The starting design is an antibody Fv that sits against a largely helical surface of its target, a Succinivibrionaceae protein annotated as phage tail assembly chaperone protein, E, or 41 or 14.

Target sequence, possibly a single domain: MSYLEQIKSLKFKISKVTVDGVDFYLRELSGKARIDFENEKDLQLRVLKMMHASLCDADGNLTEKPEDFNAFMESVPNKVLNALVNAFSALNITSETSLKN

Starting design: VH: EVQLVQSGAEVKKPGSSVKVSCKASGGYFILSIISWVRQAPGQGLEWMGAIILIQGKTNYAQKFQGRVTITADESTSTAYMELSSLRSEDTAVYYCARRILLVYVLAYWGQGTLVTVSS VL: NFMLTQPHSVSESPGKTVTISCTRSSGSIGSRHVQWYQQRPGSAPTTVIYENSNRFSGVPDRFSGSIDSSSNSASLTISGLKTEDEADYYCQSYDSGSTYYVFGGGTKLTVL

Structure prediction before any mutation:
């Protein structure tokens, strides 16, 4: 099995978020996606755009297009936004919670 | 425009505690990771720890583990650092500094809070 | 667990160029981002360079940052040196787990 075939067998992590009975799903970002967002110089927008790009269906198929970001931000209730950001951070930033004593 | 404003200077006795506040304005506070960095007179910058606001989790430098407590109040956009069992060596300027999730630059700094520990 | 080593001080005349080094003791300098901060006397630090080579908003283009994998170091270069550049400069990076920050010891830049 080639190294690339071994990498393809690894699954992206998927997180489910439920807010007021509505289910949302986020998928772990690929290495390429993280690099692509480094071009965004507004550091807060960078994180929000990464979170938006992580939205997926229950099977992990990404569902959001970059051109829809502004419409998404204008329509999402703040409660939902905070829940999605929390899930996004837990999914992609778990290494930031590790400490040495 | 993000701004961080810290509480005023304090004079403390050895063995007591100090709690410094850091109020943020501008931006999405929930995206913040607030670090605390101190600087003793004539010395360099020393990272003390941080709080990841969206997760409510804290990370502390080993040197300060057990003496430092970092908290935040999302409703007031304010982070707090409490240092206990103060010694004269803890005399320093204490800074809060803000970074964003997944970004590692301390992009915004508070003005600093001088804490003087003397008998 | 690593250290970042900077020269204690550097000096140079106005109009000239200085380079401040930042050498990582263990692990690759290129595996984690390097930031640079400026601190003028009596003031809080401000960001100069982030993500190895990006200038922060409002920073003049005479400031540049670079990485050298062969010496395991980062560099801050200031060309066209001005008296207002007189300050302490700190590099910063983070551990492989991205959980804690390490600052260099700082470099006092004197502009003669």

All structures and outcomes here are computed predictions, and none is an experimental measurement. Numbering runs sequentially along each chain rather than by an antibody scheme. Antibody residues are marked heavy or light, and unmarked residues belong to the target.

In CDR-H1, heavy Tyr28 makes a backbone hydrogen bond to Gln44 and joins heavy Leu31 against Leu48. In CDR-H2, heavy Ile54 rests on Val85 and Asn86, and heavy Gln55 hydrogen-bonds to Ser89. In CDR-H3, heavy Arg98 hydrogen-bonds to Gln44, while the nonpolar run from heavy Ile100 to heavy Val103 covers a patch including Leu43, Val47, Phe88 and Ile93. Light Glu51 forms a salt bridge with Arg46.

Each step is compared with the reference, the best design so far, and its mutations carry forward only if it becomes the new reference.

## Step 1: heavy 28

What does asparagine in place of heavy Tyr28 do?

Result: Predicted binding is reduced. The backbone hydrogen bond to Gln44 survives, but packing against Leu48 is lost, probably because a small amide cannot cover a leucine as a ring does. A new contact between heavy Ile54 and Asn82 does not compensate.

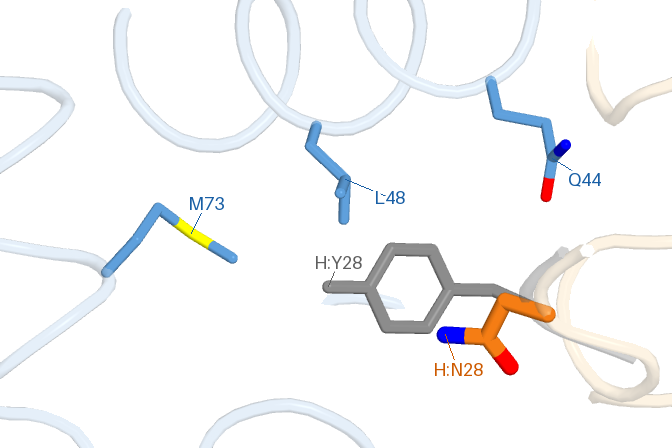
Asparagine (orange) in place of heavy Tyr28 (gray), with target Gln44, Leu48 and Met73 in blue. These views use one predicted model apiece and draw its polar contacts as dashes; the text counts only contacts that most of the models share.

## Step 2: heavy 104 and light 50

How does the design fare with arginine in place of heavy Tyr104 and tryptophan in place of light Tyr50?

Result: The pair is predicted to be deleterious. In the reference, heavy Tyr104 has no lasting target contact, and light Tyr50, a framework residue, only grazes Lys41, Leu43 and Arg46. The variant cannot be placed reliably on the target, so contacts offer no explanation.

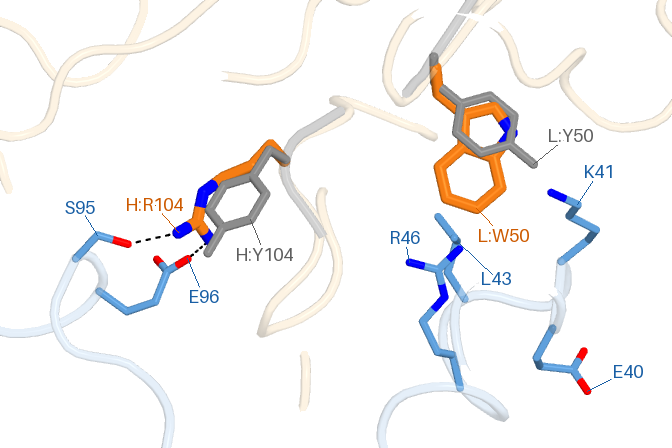
Arginine in place of heavy Tyr104 and tryptophan in place of light Tyr50, with target Lys41, Leu43, Arg46 and Glu96.

## Step 3: heavy 54

What follows from serine in place of heavy Ile54?

Result: Predicted binding is improved, and this becomes the reference. Packing against Val85 and Asn86 gives way to a hydrogen bond with Ser89, while heavy Ile30 now meets Val85. The small hydroxyl side chain seems to gain a polar partner without leaving the valine uncovered.

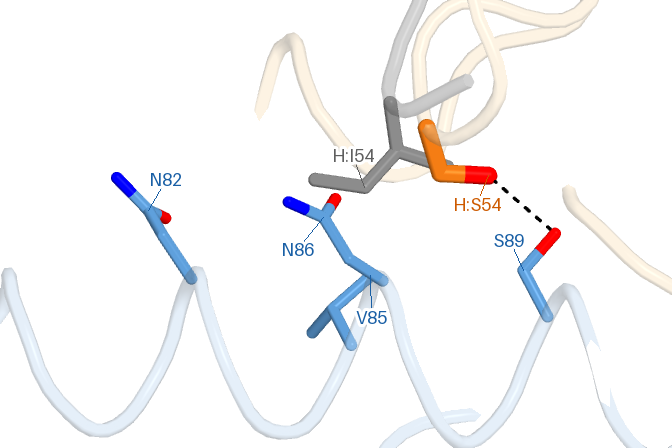
Serine in place of heavy Ile54, with target Val85, Asn86 and Ser89.

## Step 4: heavy 28

What is the effect of glutamine in place of heavy Tyr28?

Result: The modelled interaction gets weaker. In this reference the tyrosine lies against Leu48, Met73 and Leu81, whereas glutamine keeps only the backbone bond to Gln44. A longer amide is apparently still a poor match for this nonpolar patch.

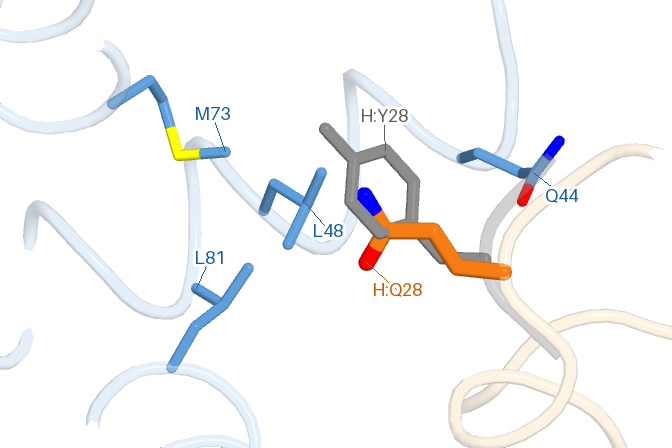
Glutamine in place of heavy Tyr28, with target Gln44, Leu48, Met73 and Leu81.

## Step 5: heavy 27 and 28

What happens with tyrosine in place of heavy Gly27 and threonine in place of heavy Tyr28?

Result: Predicted affinity is much lower. Threonine adds a hydrogen bond to Gln44, and heavy Tyr104 gains one to Glu96, but the packing against Leu48, Met73 and Leu81 disappears. The new tyrosine, like the glycine, only brushes Gln44. A neighbouring ring seems no substitute for the original, though the mutations' separate effects are unknown.

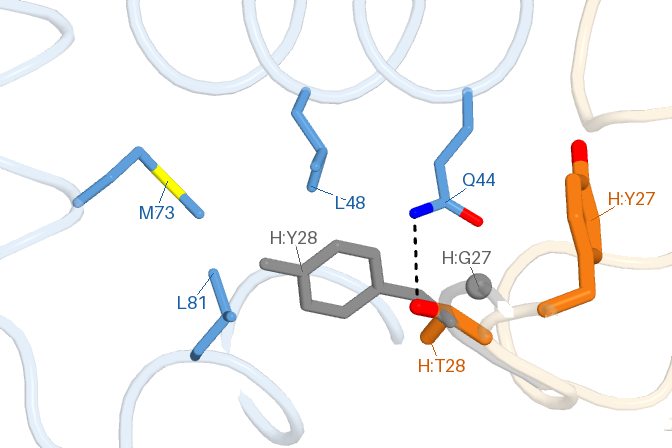
Tyrosine in place of heavy Gly27 and threonine in place of heavy Tyr28, with target Gln44, Leu48, Met73 and Leu81.

## Step 6: heavy 30

How does lysine in place of heavy Ile30 affect the design?

Result: It is predicted to be beneficial and joins the reference. Isoleucine touches Val85, but lysine lies along Asn82, Val85 and Asn86 and hydrogen-bonds to Asn86. Its hydrocarbon stem and amino tip plausibly suit this mixed surface. Heavy Tyr28 also gains contact with Val85 and a hydrogen bond to Asn82.

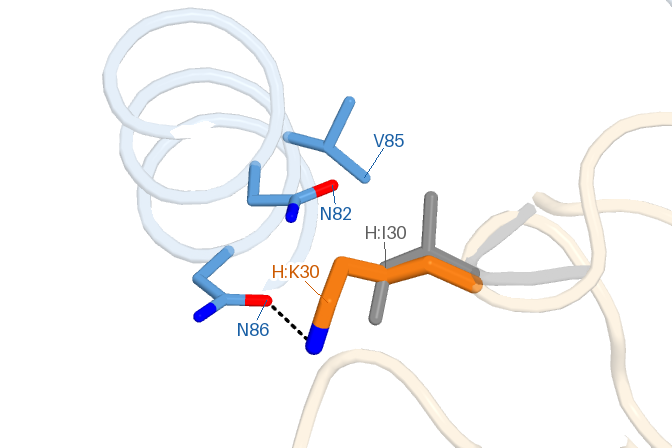
Lysine in place of heavy Ile30, with target Asn82, Val85 and Asn86.

## Step 7: heavy 27

What does serine in place of heavy Gly27 change?

Result: It is predicted to impair binding. Either residue hardly reaches Gln44, but neighbouring heavy Tyr28 trades its Asn82 hydrogen bond and Val85 contact for packing against Met73. Glycine's flexible backbone may help position that ring.

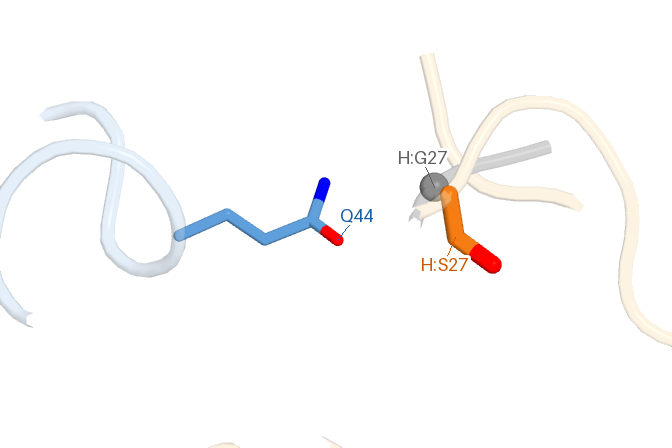
Serine in place of heavy Gly27, with target Gln44.

## Step 8: heavy 54 and 101

What comes of lysine in place of heavy Ser54 and serine in place of heavy Leu101?

Result: Predicted binding is greatly reduced. In the reference, heavy Ser54 hydrogen-bonds to Ser89, and heavy Leu101 rests on Ser89 and Ile93. Crowding by lysine or loss of nonpolar surface could be responsible, but the variant has no trustworthy modelled arrangement to check this against.

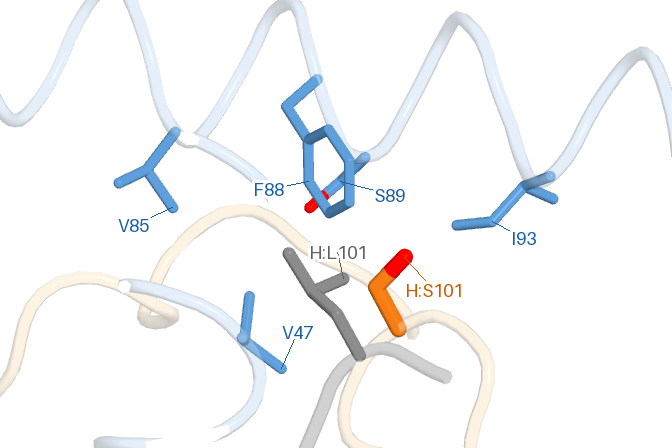
Serine in place of heavy Leu101, with target Val47, Phe88, Ser89 and Ile93.

## Step 9: light 96

How does lysine in place of light Ser96 fare?

Result: Predicted binding is unchanged, so the reference stands. This CDR-L3 serine makes no consistent contact, and lysine only skims Glu96. The opposite charges probably meet too loosely to matter.

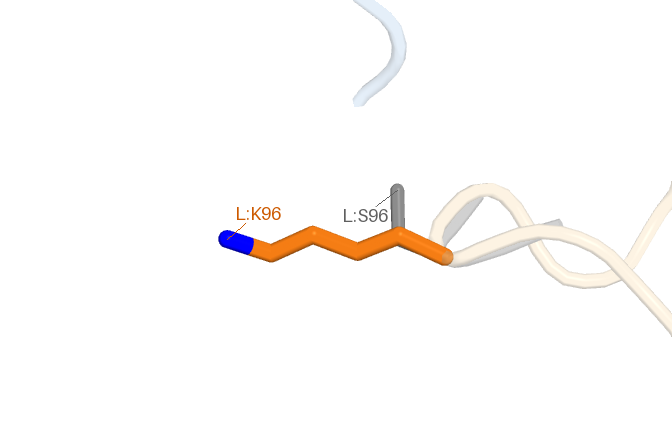
Lysine in place of light Ser96, with no target residue near enough to draw.

## Step 10: heavy 52 and light 51

What happens with lysine in place of heavy Ile52 and arginine in place of light Glu51?

Result: The modelled interaction gets much weaker. In the reference, heavy Ile52 lightly touches Ser89 and Ile93, and light Glu51 pairs with Arg46. Reversing that charge would be expected to turn attraction into repulsion, but the variant's placement is uncertain and the lysine may also contribute.

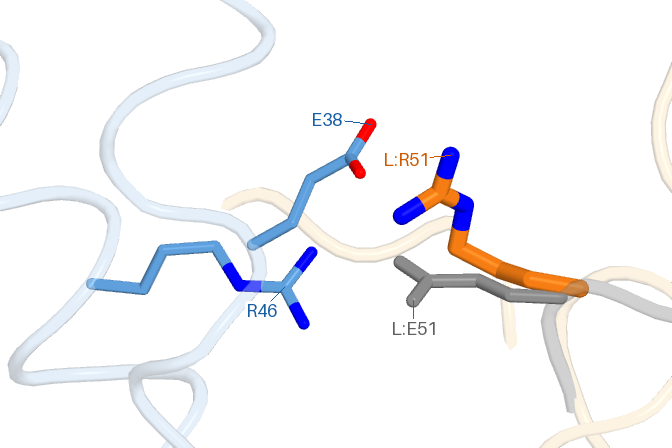
Arginine in place of light Glu51, overlaid on the reference's pose, with target Glu38 and Arg46.

## Step 11: heavy 28

What is the effect of glutamate in place of heavy Tyr28?

Result: It is predicted to be strongly deleterious. The backbone bond to Gln44 remains, but the Asn82 hydrogen bond and the packing against Leu48, Leu81 and Val85 vanish. Heavy Lys30 also loses Asn82 and Val85, and new packing by heavy Gln55 and heavy Leu101 does not make up the difference. A carboxylate, which favors water, probably sits poorly beside these leucines.

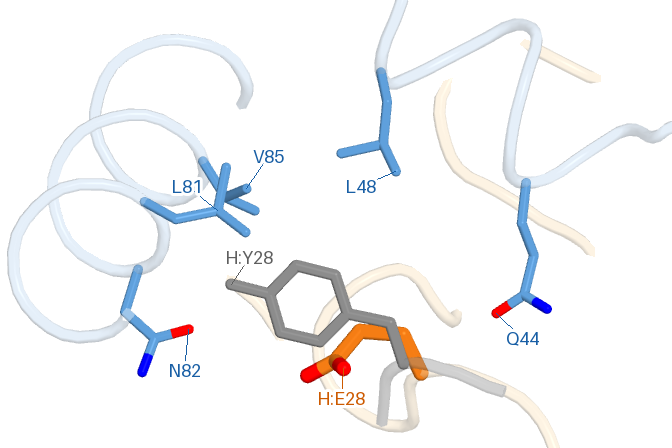
Glutamate in place of heavy Tyr28, with target Leu48, Leu81, Asn82 and Val85.

## Step 12: heavy 54 and light 97

What follows from isoleucine in place of heavy Ser54 and asparagine in place of light Gly97?

Result: Predicted affinity is far lower. Isoleucine returns to Val85 and Asn86 without the Ser89 bond, while light residue 97 stays peripheral, grazing Thr97 instead of Glu96. The antibody shifts, bringing heavy Arg99 into a salt bridge with Glu96 and heavy Tyr104 against the same residue. Heavy Lys30 loses its Val85 contact and Asn86 hydrogen bond. Isoleucine may compete with that lysine for space, although this step does not isolate it.

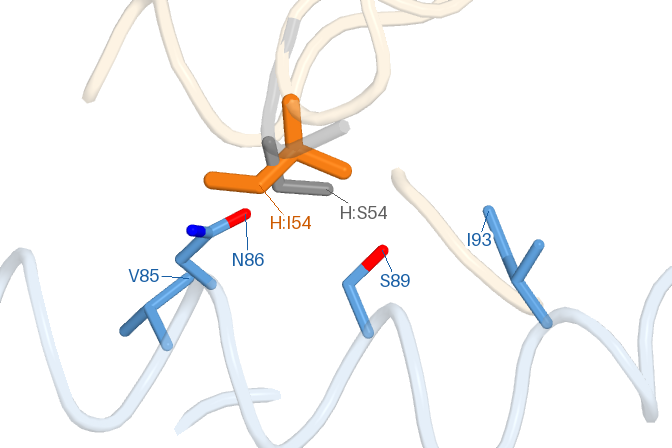
Isoleucine in place of heavy Ser54, with target Val85, Asn86 and Ser89.

## Step 13: heavy 30 and 100

How does the design respond to glutamine in place of heavy Lys30 and tryptophan in place of heavy Ile100?

Result: The pair is predicted to be neutral and is not kept. Glutamine retains the Asn86 hydrogen bond without lysine's packing, and tryptophan holds Leu43 and Gln44 but not Val47. Heavy Tyr28 loses Leu48, and heavy Arg98 its bond to Gln44. However, heavy Leu31 and heavy Leu101 pick up Val47, and heavy Ser54 meets Asn86, so gains and losses may cancel.

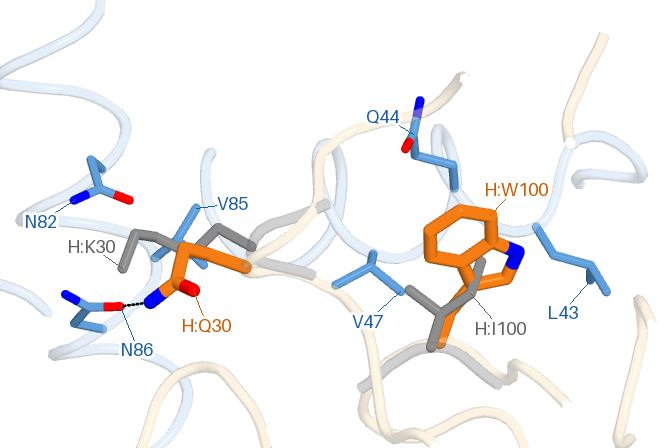
Glutamine in place of heavy Lys30 and tryptophan in place of heavy Ile100, with target Leu43, Gln44, Val47 and Asn86.

## Step 14: heavy 55

What does threonine in place of heavy Gln55 do?

Result: Predicted binding is sharply reduced. Glutamine hydrogen-bonds to Ser89 and to the backbone of Ser89 and Ile93, whereas threonine merely brushes Ser89 and Ala90. Though also polar, it is probably too short to make those bonds. Heavy Tyr28 also loses contact with Leu48, and heavy Lys30 with Asn82.

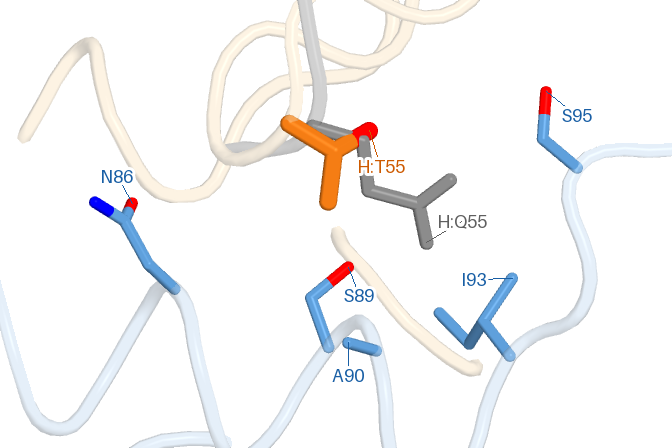
Threonine in place of heavy Gln55, with target Ser89, Ala90 and Ile93.

## Step 15: heavy 102 and light 50

What comes of methionine in place of heavy Leu102 and leucine in place of light Tyr50?

Result: Together they are predicted to impair binding. Methionine keeps the same partners, Met50, Phe88, Asn92 and Ile93, while the new light-chain leucine scarcely reaches Leu43, which the tyrosine lies against. That loss is a plausible cause, but a cost from methionine's flexibility cannot be excluded.

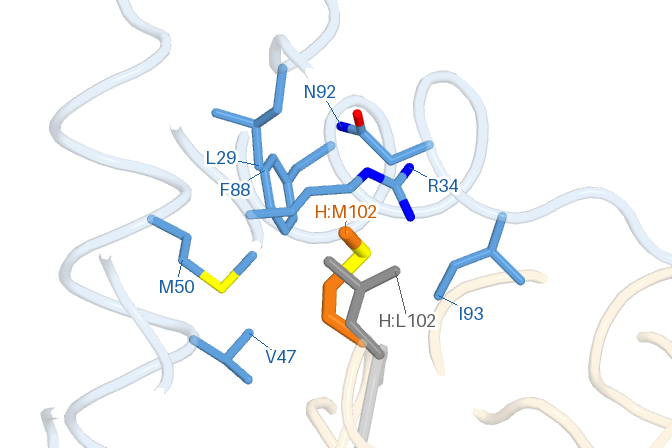
Methionine in place of heavy Leu102, with target Met50, Phe88, Asn92 and Ile93.

## Step 16: heavy 101 and 107

What happens with phenylalanine in place of heavy Leu101 and glutamate in place of heavy Ala107?

Result: The modelled interaction gets stronger, and both mutations enter the reference. Phenylalanine keeps Ser89 and Ile93 and adds Val47, Val85 and Phe88, suggesting that a ring covers this nonpolar surface more fully. Glutamate reaches Leu43, where alanine has no stable contact. Light Thr99 also meets Ser95, while heavy Gln55 loses a hydrogen bond to Ser89. Neither mutation can be credited alone.

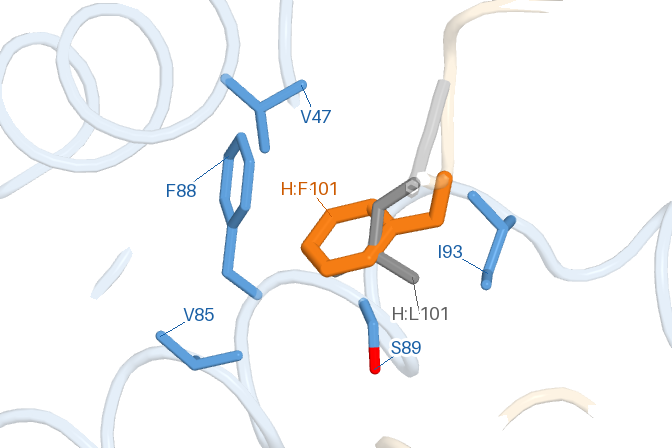
Phenylalanine in place of heavy Leu101, with target Val47, Val85, Phe88, Ser89 and Ile93.

## Step 17: light 97

How does leucine in place of light Gly97 fare?

Result: It is predicted to be neutral, and the reference stands. Glycine only skims Ser95, leucine finds no regular partner, and light Thr99 loses its Ser95 contact. This edge of the interface appears to contribute little.

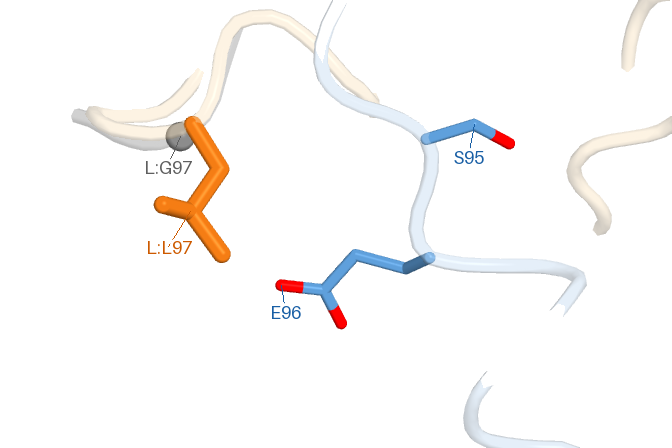
Leucine in place of light Gly97, with target Ser95 and Glu96.

## What the target wants

The best design overall comes from step 16: VH: EVQLVQSGAEVKKPGSSVKVSCKASGGYFKLSIISWVRQAPGQGLEWMGAIILSQGKTNYAQKFQGRVTITADESTSTAYMELSSLRSEDTAVYYCARRIFLVYVLEYWGQGTLVTVSS VL: NFMLTQPHSVSESPGKTVTISCTRSSGSIGSRHVQWYQQRPGSAPTTVIYENSNRFSGVPDRFSGSIDSSSNSASLTISGLKTEDEADYYCQSYDSGSTYYVFGGGTKLTVL

It carries serine in place of heavy Ile54, lysine in place of heavy Ile30, phenylalanine in place of heavy Leu101 and glutamate in place of heavy Ala107. Its predicted binding is greatly improved over the start, and its interface is modelled with confidence.

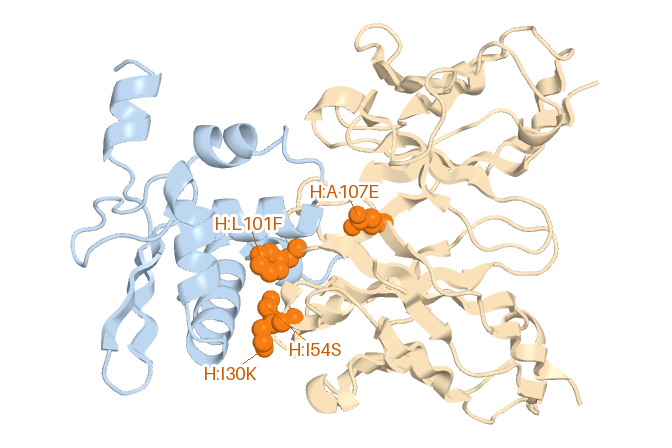
The whole final complex, with the target pale blue, the antibody pale orange and the side chains that differ from the start as orange spheres.

The predictions favor a nonpolar CDR-H3 centre, with heavy Ile100, Phe101, Leu102 and Val103 covering the target's Leu43, Val47, Val85, Phe88 and Ile93. The support for heavy Phe101 comes jointly with heavy Glu107. In CDR-H1, they favor tyrosine at heavy 28, its ring against Leu48, Leu81 and Val85, with glycine just before it.

Around that centre, they favor polar side chains of suitable reach: a long one such as lysine at heavy 30 for Asn86, a small serine at heavy 54 for Ser89, and glutamine at heavy 55 for the target's backbone. Light Glu51, opposite Arg46, and light Tyr50 look worth keeping, though that evidence comes only from paired mutations.

The predictions argue against smaller polar or acidic residues at heavy 28 and against shortening heavy 55. Less directly, they disfavor bulk at heavy 54, a small polar residue at heavy 101 and a positive charge facing Arg46. The single mutations at light 96 and 97 leave predicted binding unchanged, consistent with an interface carried mainly by the heavy-chain loops.